# Minibinder replacements against a sugar ABC transporter ATPase

The target is a sugar ABC transporter ATPase from Burkholderiaceae.

Target sequence: MKRFLLLLPAALLAACGSAPSSDSAASGSAPMIYVSSARPAHAIANCLDSRLSGTEQSQHNGVTDITVGSRSYFVTLTPSGGGSVVKVVRGTGSEPAEEAMRFAIARCVI

Starting binder: SKESLRRIMREYLPDARRIIRKIIRLARRLEREGATEDGVEELVETITKLIILNQIFLIPVLANQ

A model of the two together, with the target as the first chain:
Amino acid sequence: MKRFLLLLPAALLAACGSAPSSDSAASGSAPMIYVSSARPAHAIANCLDSRLSGTEQSQHNGVTDITVGSRSYFVTLTPSGGGSVVKVVRGTGSEPAEEAMRFAIARCVI
Amino acid sequence: SKESLRRIMREYLPDARRIIRKIIRLARRLEREGATEDGVEELVETITKLIILNQIFLIPVLANQ
């Protein structure tokens, strides 16, 4: 008799599910990797540069950007609390293979 | 695929095994010597490394089989 709370969860799910995704398609959608690391950005960047071929690094407003394999992967290192937030977005290139990229990122952020 | 399995065996397992051994060592130290704030923090940090390795590499690689 007093169990009408089930109707409220359905309304919340509908609101979340109707969020516009068209802006994500324009921006390249969800990242391939998004993690918090205890390592500072310079340590992660140096590690990635040593493990991956064809890296280019730049910095803007304290944020480190790393492009891998020309347009294959885009890495963003944002300083946070003595560590870094690591974001990787898949590009259009084919090298390195995604599994190789994932292992390199994992080794450098732990 | 066969490439994915080989990469798991050659690269992932040694690193994962090393981290797990450290977790066990740290847990045994806390049991013997008591749970200090620094000891608990180091154990949590080490467990977090294994979680991150699995989230970034293992789970996606297995999901793409």

All structures here, and all verdicts on whether a change helps binding, are computed rather than measured.

## The edge and center of the site

Trial 1 makes I19K in the binder's first helix, where Ile19 grazes target Ile110. Predicted affinity falls. The lysine finds no lasting partner, the binder moves, and its Asp15 loses a salt bridge to target Arg107. A charged side chain probably suits this nonpolar edge poorly.

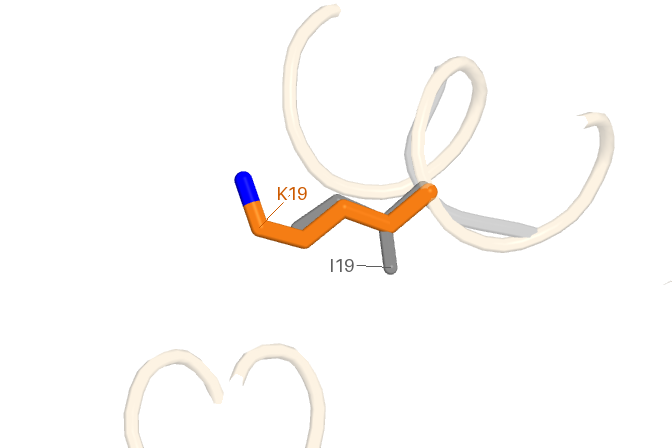
I19K, with the old side chain gray and the new one orange; target residues, blue in these close-ups, are too distant to appear. Throughout, dashed lines are the polar contacts of just the one model drawn; the text goes by what most predictions agree on, which may be fewer bonds.

Trial 2 tests V61I in the second helix, where Val61 rests against target Glu99. The variant comes out behind in the prediction. Isoleucine touches the same residue, so the contacts do not explain the loss.

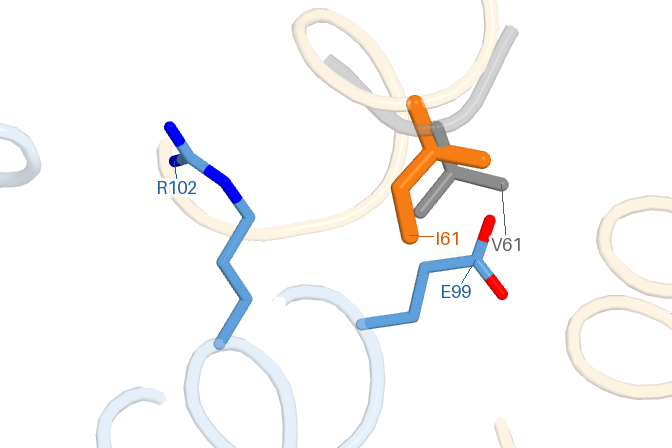
V61I beside target Glu99 and Arg102.

Trial 3 combines F57W/P60F. Binder Phe57 lies against target Glu99, Arg102 and Phe103, and Pro60 against Arg102. The predicted loss is large, and the binder can no longer be placed reliably. Both replacements add bulk and may crowd the target helix, though their effects cannot be separated.

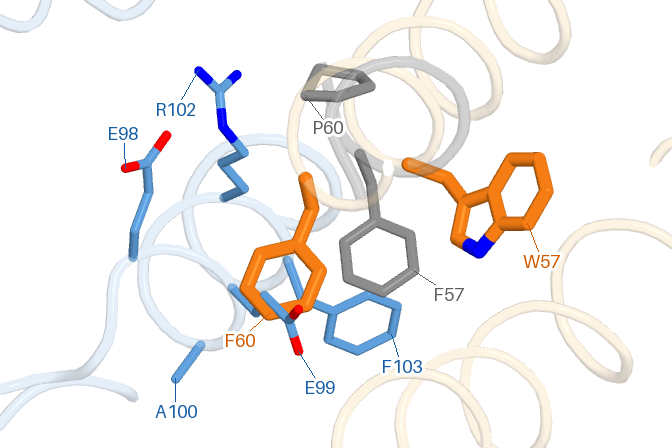
F57W/P60F laid onto the earlier pose, with target Glu99, Arg102, Phe103 and their neighbors.

## Around target Glu99, Phe103 and Ile110

Trial 4 introduces S4V/Y12A in the first helix. Ser4 hydrogen-bonds to target Glu99, and Tyr12 brushes target Phe103. The pair is computed to be strongly unfavorable. Both new residues only skim those partners, and the binder shifts, separating its Ile56 from target Val35. The lost hydrogen bond, the missing ring or both could be responsible.

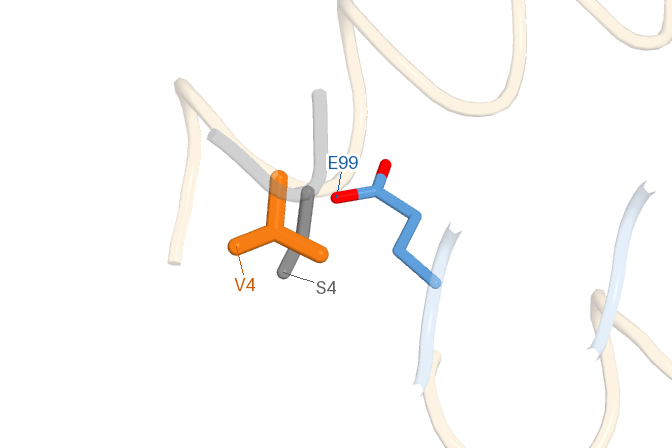
S4V beside target Glu99, with the old binder laid onto the new pose.

In trial 5, E11F replaces a binder glutamate that leans on target Phe103. The result is a predicted loss. The new ring reaches both Glu99 and Phe103, but the binder moves and gives up contacts with target Ala100, Arg107 and Val35. The added packing apparently fails to make up for that rearrangement.

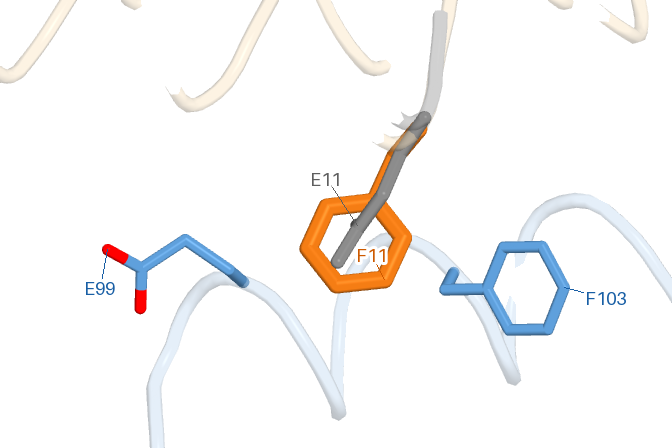
E11F with target Glu99 and Phe103, the old binder laid onto the new pose.

Trial 6 makes K49A in the second helix, where Lys49 lies against target Ile110. Predicted affinity falls steeply, and no dependable binding position emerges. Lysine's long hydrocarbon stem probably covers Ile110 in a way alanine cannot, although its charge may matter too.

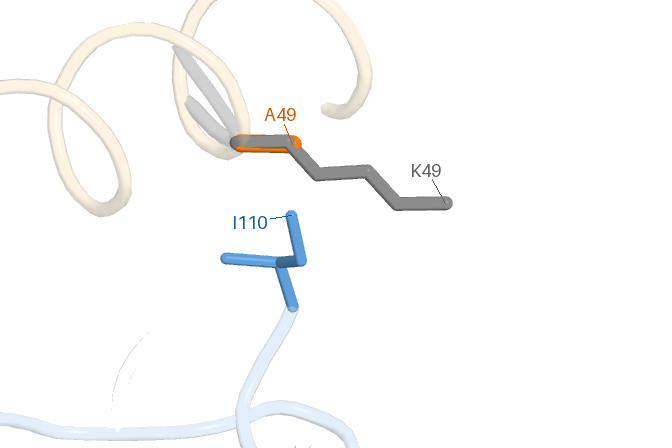
K49A laid onto the earlier pose, near target Ile110.

Trial 7 tests S4R, replacing the binder serine that hydrogen-bonds to target Glu99. It comes out ahead in the prediction and becomes the working design. Arg4 forms a salt bridge with Glu99, and this pairing of opposite charges plausibly explains the gain. As the binder resettles, its Ile52 meets target Val35, while its Arg7 loses packing against Glu99 and Ala100.

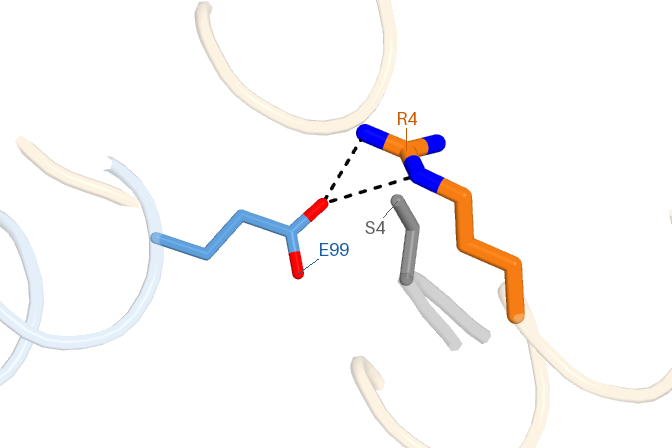
S4R with target Glu99, the old binder laid onto the new pose.

Trial 8 applies R7L/I19G/Q55E/Q65H. Binder Arg7 has a salt bridge to target Glu99, Ile19 grazes target Ile110, and neither glutamine has a steady partner. The set is computed to be favorable, and all four replacements are carried forward. Leu7 nestles against target Glu99, Ala100 and Phe103, while the other new residues make no lasting contact. Binder Leu53 also reaches Phe103, though Ile52 leaves target Val35. Better nonpolar coverage of the target helix is a plausible cause, but no replacement is isolated.

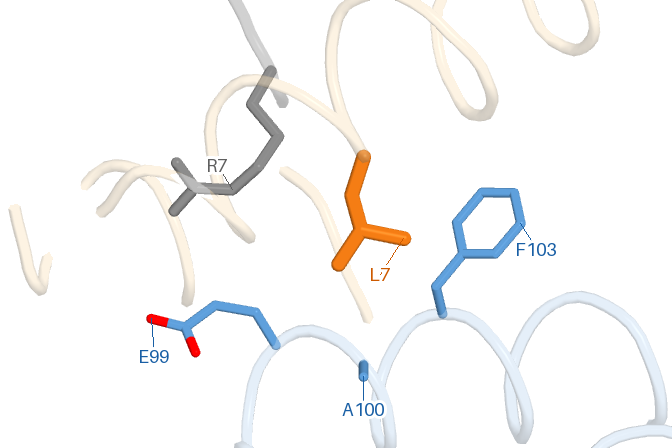
R7L among target Glu99, Ala100 and Phe103, with the old binder laid onto the new pose.

Trial 9 makes E11A/L53A, shortening a residue on each binder helix that touches target Phe103. The variant falls far behind in the prediction. Ala11 still meets the ring, but Ala53 only skims target Ala106 and Ile110, and the displaced binder loses its Leu7 contacts with Glu99 and Ala100. Thinner packing around Phe103 may be the cause, though the lost charge could contribute.

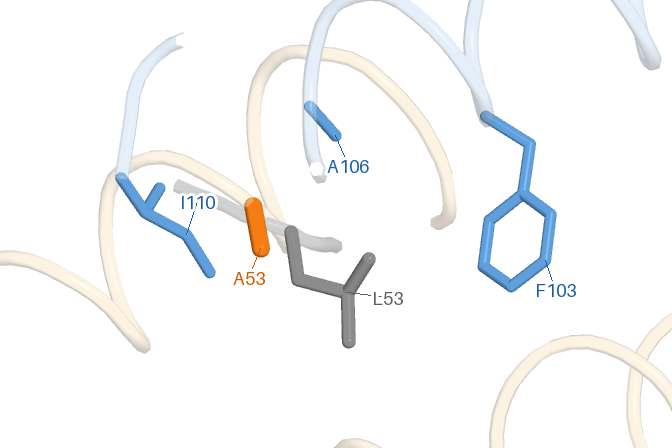
L53A with target Phe103, Ala106 and Ile110.

## The binder's tail and outer positions

Trial 10 makes H65Q at the binder's C-terminus, where the histidine has no steady target contact. Predicted affinity is essentially unchanged, and the working design keeps His65. Glutamine finds no partner either, consistent with a tail that contributes little.

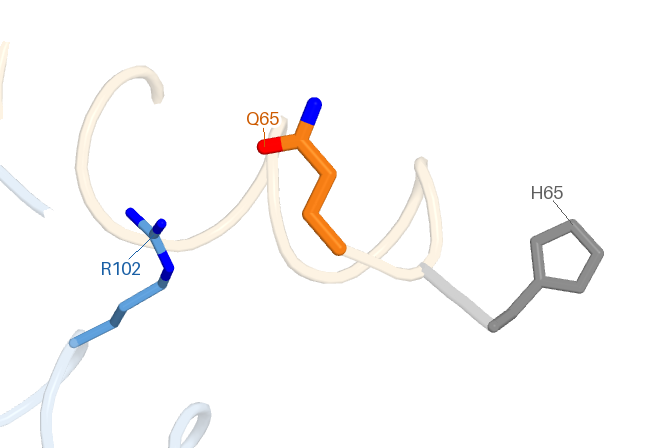
H65Q near target Arg102, with the old binder laid onto the new pose.

Trial 11 pairs P14I/V44I, one in each binder helix, at positions with no lasting target contact. Predicted affinity rises, and both join the working design. Ile14 stays clear of the target, while Ile44 touches target Leu8. The binder also shifts: its Leu5 meets target Glu99 and its Ile8 meets Glu99 and Ala100, taking over from Arg4 and Leu7. Removing a proline may regularize the first helix, but the gain cannot be assigned to either replacement alone.

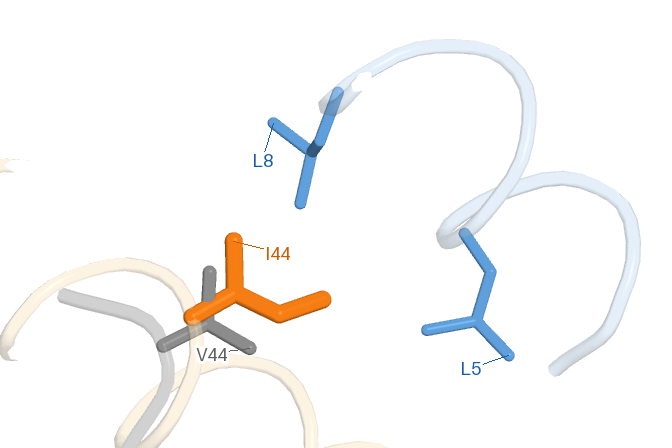
V44I with target Leu5 and Leu8.

## The target helix and neighboring strand

Trial 12 tests I56W. Binder Ile56 sits between target strand residues Ile33 and Val35 and helix residues Arg102, Ile105 and Ala106, and its backbone hydrogen-bonds to Arg102. The replacement is computed to be highly unfavorable, leaving the binder's placement uncertain. Tryptophan is probably too large for this recess.

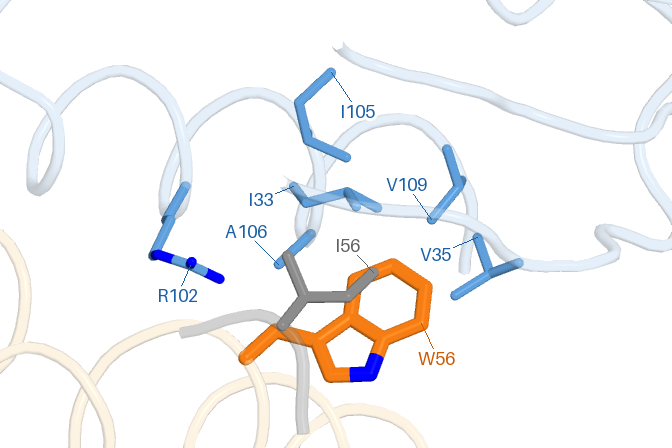
I56W among target Ile33, Val35, Arg102, Ile105, Ala106 and Val109.

Trial 13 applies R4I/L5A/D15Y/F57L. Binder Arg4 now touches target Ala97, Leu5 touches Glu99, Asp15 forms a salt bridge with Arg107, and Phe57 spans Glu99, Arg102 and Phe103. A large predicted loss follows. Ile4 meets Glu99, Ala5 loses contact, Tyr15 lies against Arg107 and hydrogen-bonds to it, and Leu57 trades Glu99 for Ala106. In the shifted complex, binder Tyr12 and Leu53 both leave Phe103. Losing that packing and the charge pair may matter, but no single replacement can be blamed.

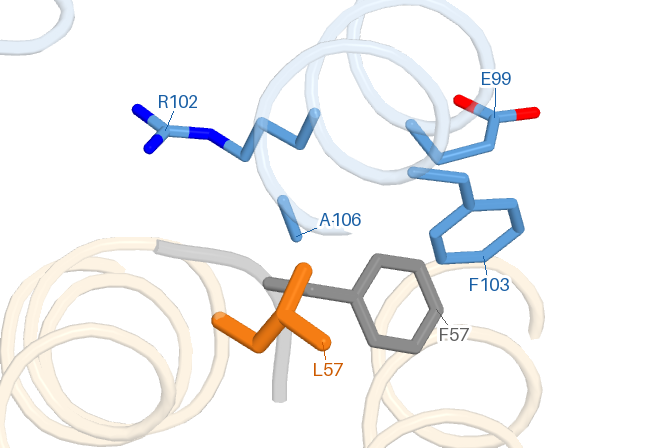
F57L with target Glu99, Arg102, Phe103 and Ala106.

Trial 14 combines I8T/P60L. Binder Ile8 covers target Glu99, Ala100 and Phe103, while Pro60 rests on target Arg102. Predicted affinity drops sharply, and the model finds no convincing arrangement. Threonine offers less nonpolar surface, and leucine may crowd Arg102 or alter the local backbone; either could account for the result.

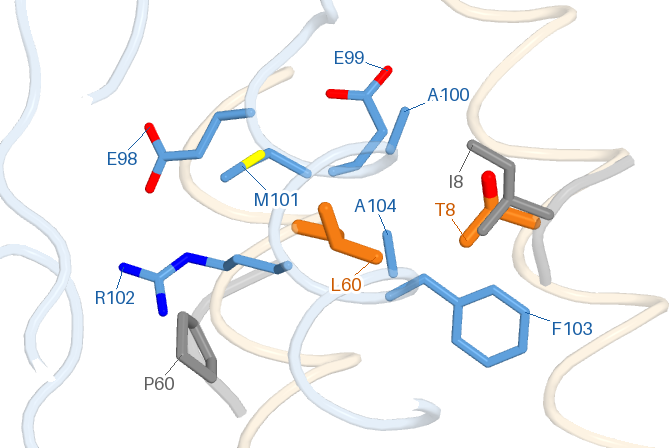
I8T/P60L laid onto the earlier pose, with target residues Glu98 through Ala104.

## The first helix beside target Ile110 and Phe103

Trial 15 makes G19I/H65Q, restoring two starting residues at binder positions that currently lack steady contacts. This brings a predicted gain, and both enter the working design. Ile19 again grazes target Ile110, while Gln65 remains free. Since H65Q alone made little difference earlier, Ile19 is the likelier cause, perhaps because it supports a helix better than glycine and adds a light nonpolar contact.

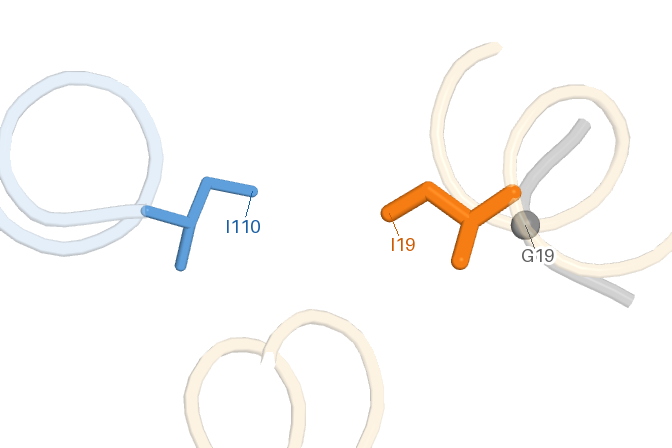
G19I near target Ile110.

Trial 16 tests Y12W, where binder Tyr12 now lies against target Phe103. The variant comes out behind in the prediction and is not kept. Tryptophan touches the same ring, so the contacts offer no clear explanation.

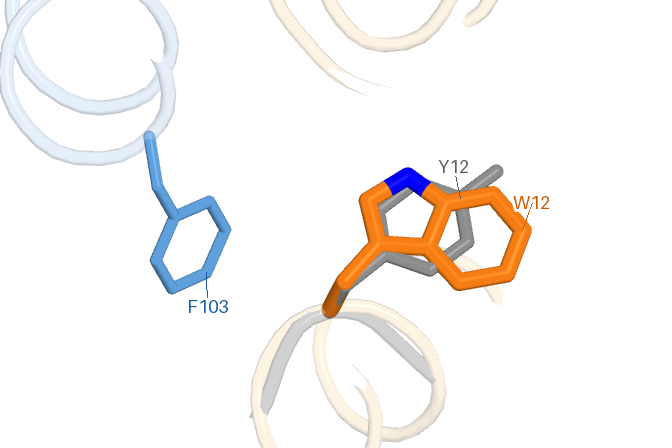
Y12W beside target Phe103.

## What the target favors

The best design is the one from trial 15. It carries S4R/R7L/P14I/V44I/Q55E and comes out far ahead of the start in the prediction, with a confidently modelled interface.

Final binder: SKERLRLIMREYLIDARRIIRKIIRLARRLEREGATEDGVEELIETITKLIILNEIFLIPVLANQ

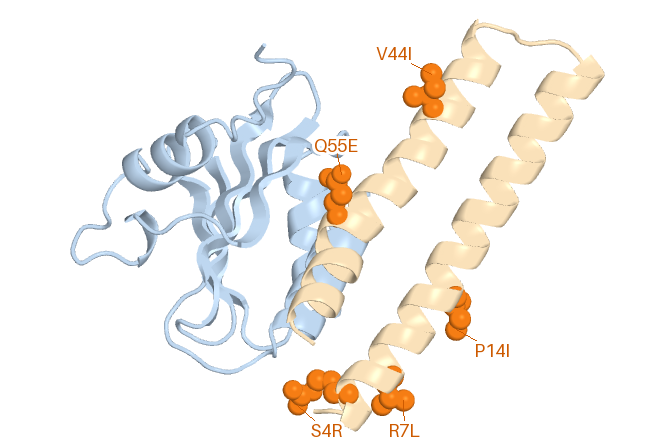
The whole final complex, with the target pale blue, the binder pale orange and side chains that differ from the start as orange spheres.

The predictions favor close nonpolar packing along the target helix from Glu99 to Arg107. Binder Ile56 fits the recess beside the target strand, while Ile8, Tyr12, Leu53 and Phe57 surround target Phe103. Compact Pro60 and Val61 rest on target Arg102 and Glu99. Target Ile110 is covered by binder Ile52 and the long side chain of Lys49, and isoleucine is preferred at nearby binder position 19.

Acidic residues at binder positions 11 and 15 suit target Arg107, forming salt bridges with it in the final model. Arginine is favored over serine at position 4, although it ends up against target Ala97 instead of paired with Glu99. A first helix without Pro14 may also help.

The predictions argue against added bulk at binder positions 11, 12, 56 and 61, a lysine at 19, and shortening Lys49. Enlarging positions 57 and 60, or trimming Ile8 or Leu53, also looks risky, though that evidence comes only from combined replacements.